Researcher: The target is a DUF6922 domain-containing protein from Candidatus Berkelbacteria.

Target sequence: MKRISKIHLEQGDNPVMPSYLKRYFWDIDFSKLDPDKYSTYVIERILDLGDVDAIKWLFDKYSKYEIKETVKNTRRLSKKSLNYWLIVLDLEPWRQQALARKQNAIWNY

Starting binder sequence: MEEEEEEEELLEAEERLFEEALYEVHAIIIRLDDEDFDKALKVIAKAVREYREEKEERLEELQ

Modelled complex:
Amino acid sequence: MKRISKIHLEQGDNPVMPSYLKRYFWDIDFSKLDPDKYSTYVIERILDLGDVDAIKWLFDKYSKYEIKETVKNTRRLSKKSLNYWLIVLDLEPWRQQALARKQNAIWNY
Amino acid sequence: MEEEEEEEELLEAEERLFEEALYEVHAIIIRLDDEDFDKALKVIAKAVREYREEKEERLEELQ
């Protein structure tokens, strides 16, 4: 009962995700975020907001295929981020379709 | 022949550096207003396309 702190978490709140990523996930309990279960959410958030180190982690954690599929189907990336990543990930053929989804958001009429 | 293997390793290292620079460029340009962002994106798209073409040509020369 008094045995605490025997388990030392290395400054991070999440055993799978580095602690420096915590600032991108302010809206949830970062310690419980499972990047394998919520991969789309993690990918979209980091592509939208991440610094160099966060983006490097993302491309080490997920396959390029999985990241590309997320970008091709996303409805949550900002328009600027979407345009940027479509070019950088060599997804120009999908650009018009992806931008059309952003333009057809109902509440933007 | 041995120069070609060294060139392939150099191309891989160059690609990593190029990609890492692009990761940082996103964080910078996304804060621009829409007009300046569009101008920056055109420059980046041209640079990315030219880099990919040059890399493809250099890899073909290794065959």

Modeller: Every structure and outcome here is computed rather than measured, so any statement about binding is a prediction.

Researcher: The first candidate changes the binder's Glu19 to Asp and Phe37 to Tyr. Glu19 in helix 1 forms a salt bridge with target Lys64, and Phe37 in helix 2 rests against target Lys80. What happens?

Modeller: The pair is predicted to be deleterious, so the starting design remains the baseline. Asp19 keeps the salt bridge, while Tyr37 still lies against Lys80 and adds a hydrogen bond to its backbone. These contacts don't explain the setback.

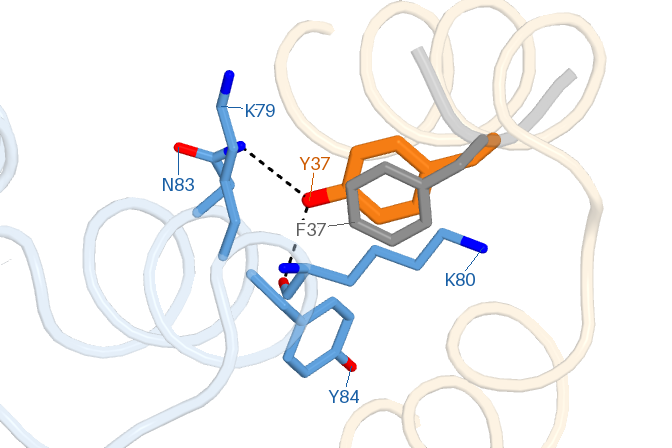
Phe37 to Tyr beside target Lys79, Lys80, Asn83 and Tyr84, with the old side chain gray, the new one orange and target residues blue. Each close-up shows one of several predicted models, with close polar atoms joined by dashes; the text follows the consensus of the predictions, so the two can differ.

Researcher: What about Glu24 to Leu, Leu32 to Glu and Asp34 to Glu? Glu24 touches target Val52. Leu32, in the loop, makes a backbone hydrogen bond with target Lys80, and Asp34 pairs with that lysine's charge.

Modeller: This is predicted to be neutral, and the baseline stays. Leu24 reaches target Lys56 as well as Val52, Glu32 keeps the backbone bond, and Glu34 loses the salt bridge. Packing also shifts elsewhere, so gains and losses may cancel.

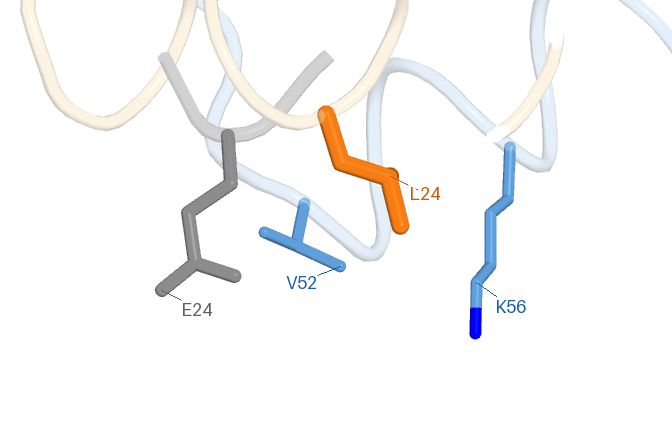
Glu24 to Leu with target Val52 and Lys56.

Researcher: Take Glu20 to Asp and Tyr23 to Ile, both in helix 1. Glu20 lies against target Lys56, and Tyr23 against target Ile55, Lys56, Phe59 and Trp85.

Modeller: Together they are predicted to be beneficial and become the baseline. Ile23 contacts target Val52, Ile55 and Lys56. Asp20 has no lasting contact, and binder His26 loses its hydrogen bond to target Leu47. A compact aliphatic side chain may fit this largely hydrophobic patch better than tyrosine, though neither substitution is isolated.

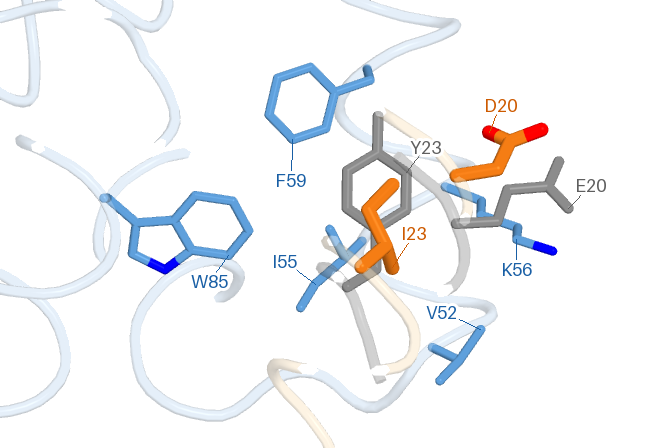
Tyr23 to Ile and Glu20 to Asp with target Val52, Ile55, Lys56, Phe59 and Trp85.

Researcher: How about Val25 to Trp, His26 to Ile and Arg52 to Lys? Val25 grazes target Tyr84. His26 nestles among target Ile55, Tyr84 and Trp85, with a backbone hydrogen bond to Tyr84. Arg52 bonds to the backbone of target Ile87 and Val88 and forms a salt bridge with target Asp90.

Modeller: The set is predicted to be strongly deleterious and is dropped. Ile26 retains only packing against Tyr84, Trp25 adds no real contact, and Lys52 keeps the salt bridge without the hydrogen bonds. A short, branched residue may fill the site around position 26 poorly, but the blame could be shared.

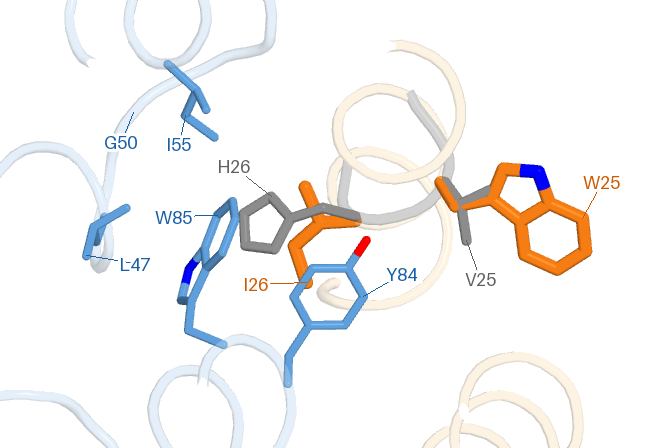
His26 to Ile and Val25 to Trp with target Leu47, Gly50, Ile55, Tyr84 and Trp85.

Researcher: Consider Ala27 to Leu, Asp33 to Phe and Leu41 to His. Ala27 and Asp33 only brush target Val52 and Lys80, respectively. Leu41, in helix 2, sits against target Asn83, Tyr84, Ile87 and Trp107.

Modeller: This is predicted to be severely deleterious, so the baseline holds. The binder has no reliable placement, leaving no new contacts to read. A polar ring replacing the well-packed Leu41 is a plausible cause.

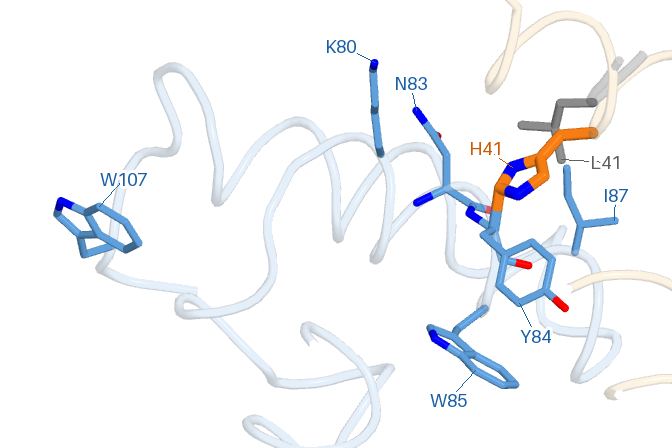
Leu41 to His with target Lys80, Asn83, Tyr84, Trp85, Ile87 and Trp107.

Researcher: And Leu22 to Tyr, His26 to Leu and Leu32 to Asp? Leu22 touches target Val88 and makes a backbone hydrogen bond with target Tyr84. His26 lies by target Ile55, Tyr84 and Trp85, and Leu32 has its backbone bond with target Lys80.

Modeller: Again the substitutions are predicted to be strongly deleterious, and none is kept. The complex has no dependable arrangement. Both candidates with an aliphatic residue at 26 fare badly, hinting that this site needs a polar group, though Tyr22 or Asp32 could contribute.

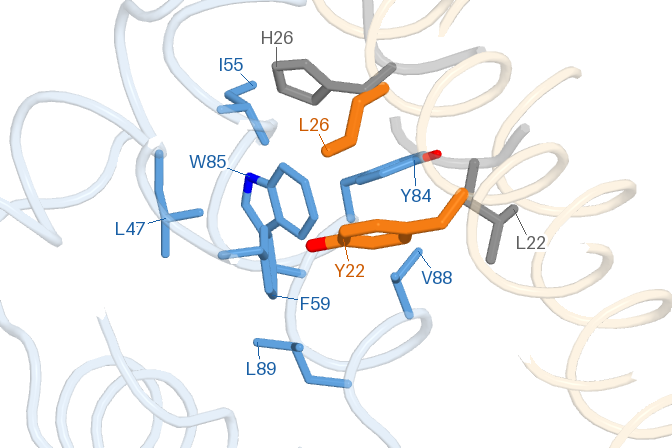
Leu22 to Tyr and His26 to Leu, overlaid on the earlier design's pose, with target Leu47, Ile55, Phe59, Tyr84, Trp85, Val88 and Leu89.

Researcher: What of Glu19 to Val, Leu22 to Phe and Lys42 to Asp? Glu19 pairs with target Lys64, Leu22 meets target Tyr84 and Val88, and Lys42 just reaches target Asn108.

Modeller: The effect is predicted to be neutral, and we keep the baseline. Val19 trades the salt bridge for packing on target Phe59, Phe22 preserves leucine's contacts, and Asp42 has none that persist. Binder Arg16 gains a salt bridge with target Asp60, so the exchanges may balance.

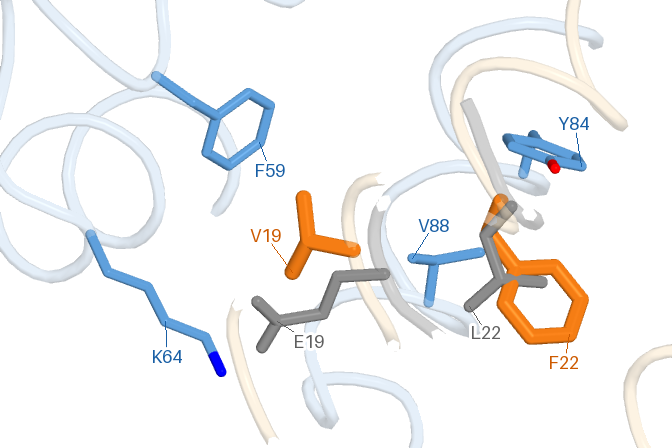
Leu22 to Phe and Glu19 to Val with target Phe59, Lys64, Tyr84 and Val88.

Researcher: Now His26 to Lys, Ile44 to Val and Arg52 to Asn. His26 contacts target Ile55, Tyr84 and Trp85, Ile44 leans on Tyr84, and Arg52 holds target Ile87, Val88 and Asp90.

Modeller: This combination is predicted to be beneficial, and all of it enters the baseline. Lys26 hydrogen-bonds to target Ser81 and the backbone of target Leu47 and Asp48, while keeping the contacts with Tyr84 and Trp85. Val44 still meets Tyr84, and Asn52 scarcely reaches Asp90. Lysine is the likeliest contributor, since its carbon chain can lie along aromatic rings while its amine reaches oxygen atoms beyond them. Arginine's contacts appear dispensable here.

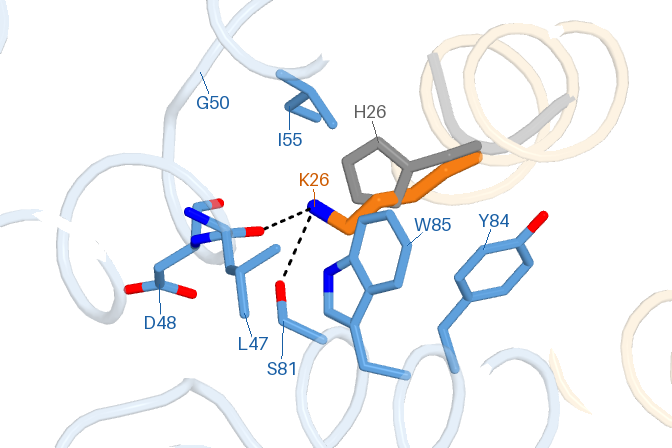
His26 to Lys with target Leu47, Asp48, Gly50, Ile55, Ser81, Tyr84 and Trp85.

Researcher: What do Arg16 to Glu, Glu24 to Gln and Leu41 to Ile do? Arg16 skims target Asp60, Glu24 touches target Val52, and Leu41 fits against target Asn83, Tyr84 and Ile87.

Modeller: They are predicted to be highly deleterious and are discarded. Gln24 keeps Val52, but Glu16 has no stable contact and Ile41 loses Asn83. Binder Asp20 and Ile23 also leave target Lys56, and binder Val44 leaves Tyr84. Isoleucine's branching near the backbone may unsettle the fit, and Glu16 may be repelled by Asp60.

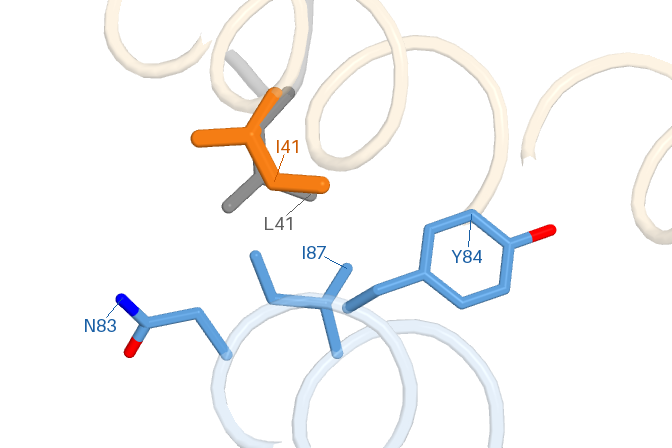
Leu41 to Ile with target Asn83, Tyr84 and Ile87.

Researcher: Suppose we take Arg16 to Lys, Glu19 to Leu and Leu22 to Met. These helix 1 residues respectively graze target Asp60, pair with target Lys64, and contact target Tyr84 and Val88.

Modeller: That is predicted to be beneficial, giving a new baseline. Leu19 gives up the salt bridge to lie on target Phe59, while Lys16 and Met22 keep their predecessors' contacts. Binder Val25 now packs against Tyr84, and binder Val48 against target Ile87 and Val88. Valine at 19 also reaches Phe59 in a neutral candidate, so that contact alone may not suffice. Leucine's reach and methionine's flexibility might let the helices settle closer.

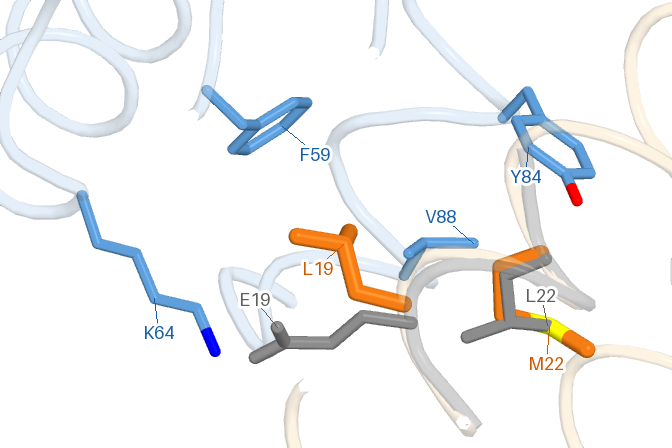
Leu22 to Met and Glu19 to Leu with target Phe59, Lys64, Tyr84 and Val88.

Researcher: What about Glu15 to Asp, Leu32 to Phe and Asp33 to Glu? Glu15 now forms a salt bridge with target Lys64. In the loop, Leu32 has its backbone bond with target Lys80, which Asp33 brushes.

Modeller: These are predicted to be neutral and aren't carried forward. Asp15 loses the salt bridge and binder Val25 eases off target Tyr84, but the loop contacts persist. An exposed salt bridge may be worth little, and a backbone bond can survive different side chains.

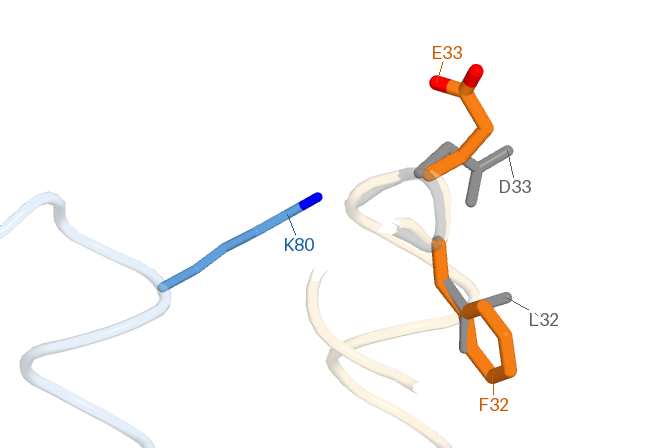
Leu32 to Phe and Asp33 to Glu with target Lys80.

Researcher: And Leu10 to Ile, Glu50 to Ala and Glu56 to Arg? None of these binder residues has a consistent target contact.

Modeller: The candidate is predicted to be neutral, leaving the baseline in place. The new residues make no lasting contact either, which probably explains the indifference.

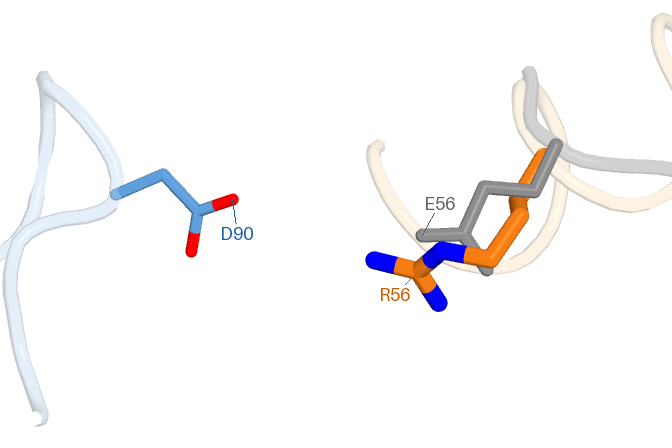
Glu56 to Arg with target Asp90.

Researcher: Consider Ile30 to Val and Asp34 to Asn. Ile30 meets target Lys80 through packing and a backbone hydrogen bond, and Asp34 forms a salt bridge with it.

Modeller: Predicted to be neutral, this pair also leaves the baseline unchanged. Val30 keeps both interactions, while Asn34 swaps the salt bridge for contact with target Tyr109. As with Glu34, losing that charge pair seems tolerable.

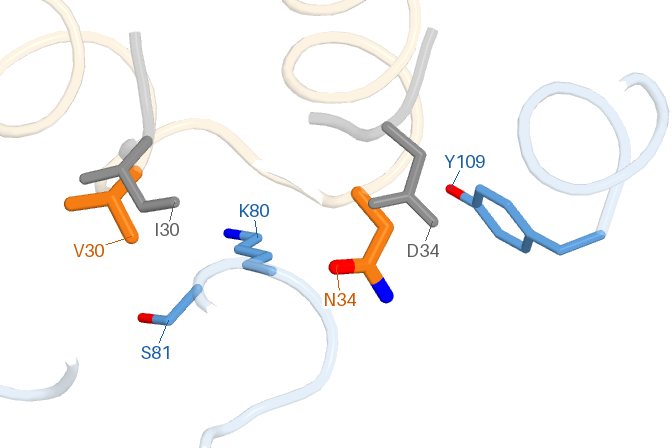
Ile30 to Val and Asp34 to Asn with target Lys80, Ser81 and Tyr109.

Researcher: How do Val25 to Met and Leu41 to Tyr fare? Both old residues lie against target Tyr84, and Leu41 also touches target Asn83 and Ile87.

Modeller: They are predicted to be deleterious, so neither stays. Tyr41 keeps Asn83 and Ile87 and hydrogen-bonds to target Arg95, but loses Tyr84, which Met25 only grazes. The new bond probably cannot repay the looser packing around that ring.

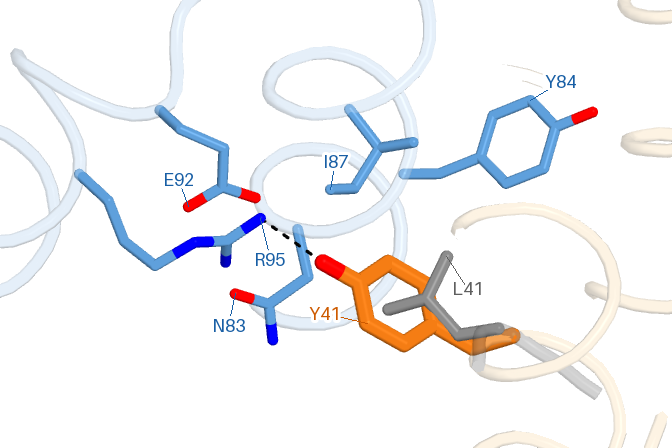
Leu41 to Tyr with target Asn83, Tyr84, Ile87, Glu92 and Arg95.

Researcher: Take Met22 to Ile, Glu24 to Leu and Asp33 to Glu. Met22 contacts target Tyr84 and Val88, Glu24 touches target Val52 and now pairs with target Lys56, and Asp33 skims target Lys80.

Modeller: The trio is predicted to be deleterious and is set aside. Ile22 and Glu33 keep the old contacts, but Leu24 loses the salt bridge. Binder Val44 and Val48 lose target Tyr84 and Ile87, respectively. Leu24 and Glu33 each appear in neutral candidates, so the branched Ile22 may be disturbing nearby packing, though the salt bridge could matter too.

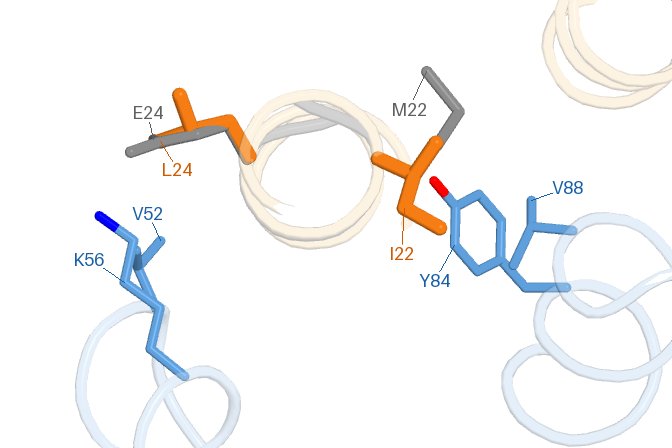
Met22 to Ile and Glu24 to Leu with target Val52, Lys56, Tyr84 and Val88.

Researcher: What about Glu15 to Val, Lys26 to Leu and Leu41 to Glu? Glu15 pairs with target Lys64. Lys26 bonds to target Leu47, Asp48 and Ser81 beside Tyr84 and Trp85, and Leu41 packs against target Asn83, Tyr84 and Ile87.

Modeller: This is predicted to be severely deleterious, and the baseline stands. No convincing bound position emerges. Leucine cannot make lysine's side-chain hydrogen bonds, and glutamate puts a charge against a largely hydrophobic surface, so either could be responsible.

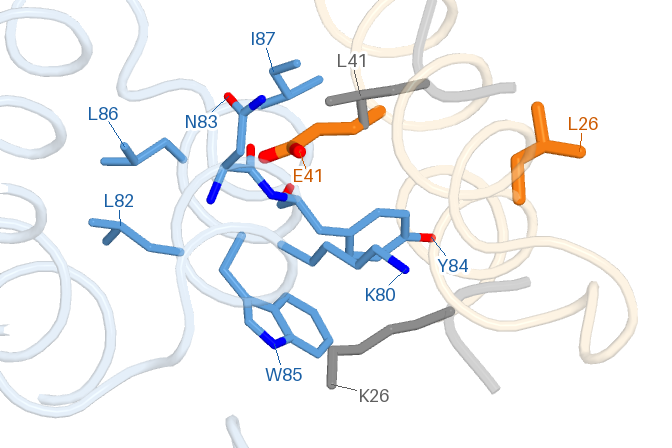
Lys26 to Leu and Leu41 to Glu, overlaid on the earlier design's pose, with target Lys80, Leu82, Asn83, Tyr84, Trp85, Leu86 and Ile87.

Researcher: And Ile29 to His with Phe37 to Trp? Both old residues rest on target Tyr84, and Phe37 also meets target Lys80.

Modeller: The pair is predicted to be strongly deleterious and isn't kept. Trp37 retains both contacts, but His29 comes away from the target, and binder Ile30 loses its backbone bond with Lys80. Lost hydrophobic cover over Tyr84, or crowding by the larger ring, may be the cause.

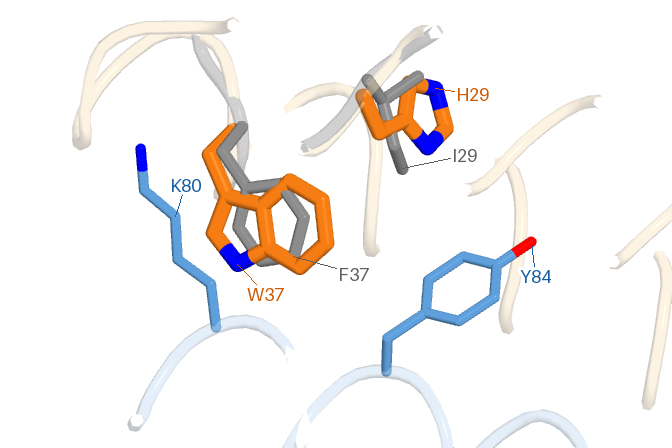
Phe37 to Trp and Ile29 to His with target Lys80 and Tyr84.

Researcher: What about Ala27 to Val and Ala45 to Ser? Ala27 just reaches target Val52, and Ala45 sits against target Ile87.

Modeller: They are predicted to be neutral, so the baseline is retained. Val27 packs against target Asp51 and Val52, and Ser45 still meets Ile87. Both sites seem to accept a modest increase in size.

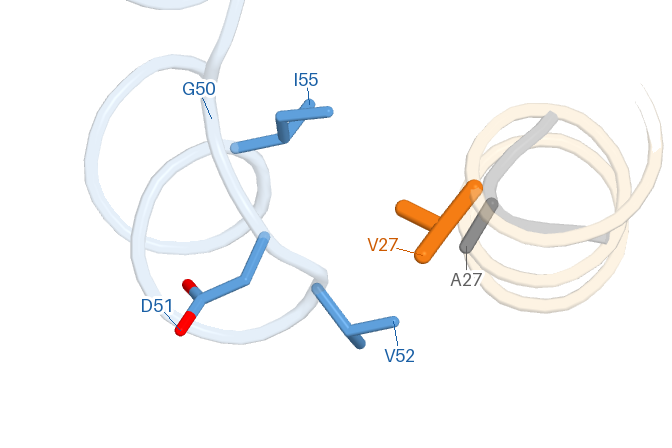
Ala27 to Val with target Gly50, Asp51, Val52 and Ile55.

Researcher: Which design is best overall?

Modeller: The one combining Arg16 to Lys, Glu19 to Leu, Glu20 to Asp, Leu22 to Met, Tyr23 to Ile, His26 to Lys, Ile44 to Val and Arg52 to Asn. It is predicted to be far better than the start, with a confidently modelled interface.

Its sequence is: MEEEEEEEELLEAEEKLFLDAMIEVKAIIIRLDDEDFDKALKVVAKAVREYNEEKEERLEELQ

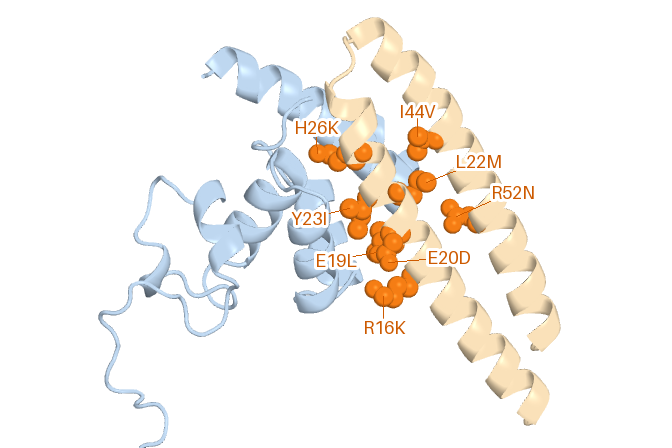
The whole final complex, with the target pale blue, the binder pale orange and side chains that differ from the start as orange spheres.

Researcher: What does this target want from a binder?

Modeller: The predictions favor close hydrophobic packing around target Tyr84, Ile87 and Val88, supplied by binder Met22, Val25, Ile29, Phe37, Leu41, Val44, Ala45 and Val48. They also favor aliphatic residues at binder positions 19 and 23, with Leu19 on target Phe59 and Ile23 against target Val52, Ile55, Lys56 and Phe59. At binder position 26 they favor lysine, long enough to pass target Tyr84 and Trp85 and bond to Leu47, Asp48 and Ser81. Backbone bonds from binder positions 30 and 32 hold target Lys80 and tolerate some side-chain variation, while the salt bridges from binder positions 15, 19, 34 and 52 look expendable.

Since the substitutions come in groups, the cautions are inferences. The predictions argue against aliphatic residues at binder position 26, histidine at 29, larger rings at 37, and replacing Leu41, where candidates with histidine, isoleucine, tyrosine and glutamate all lose ground.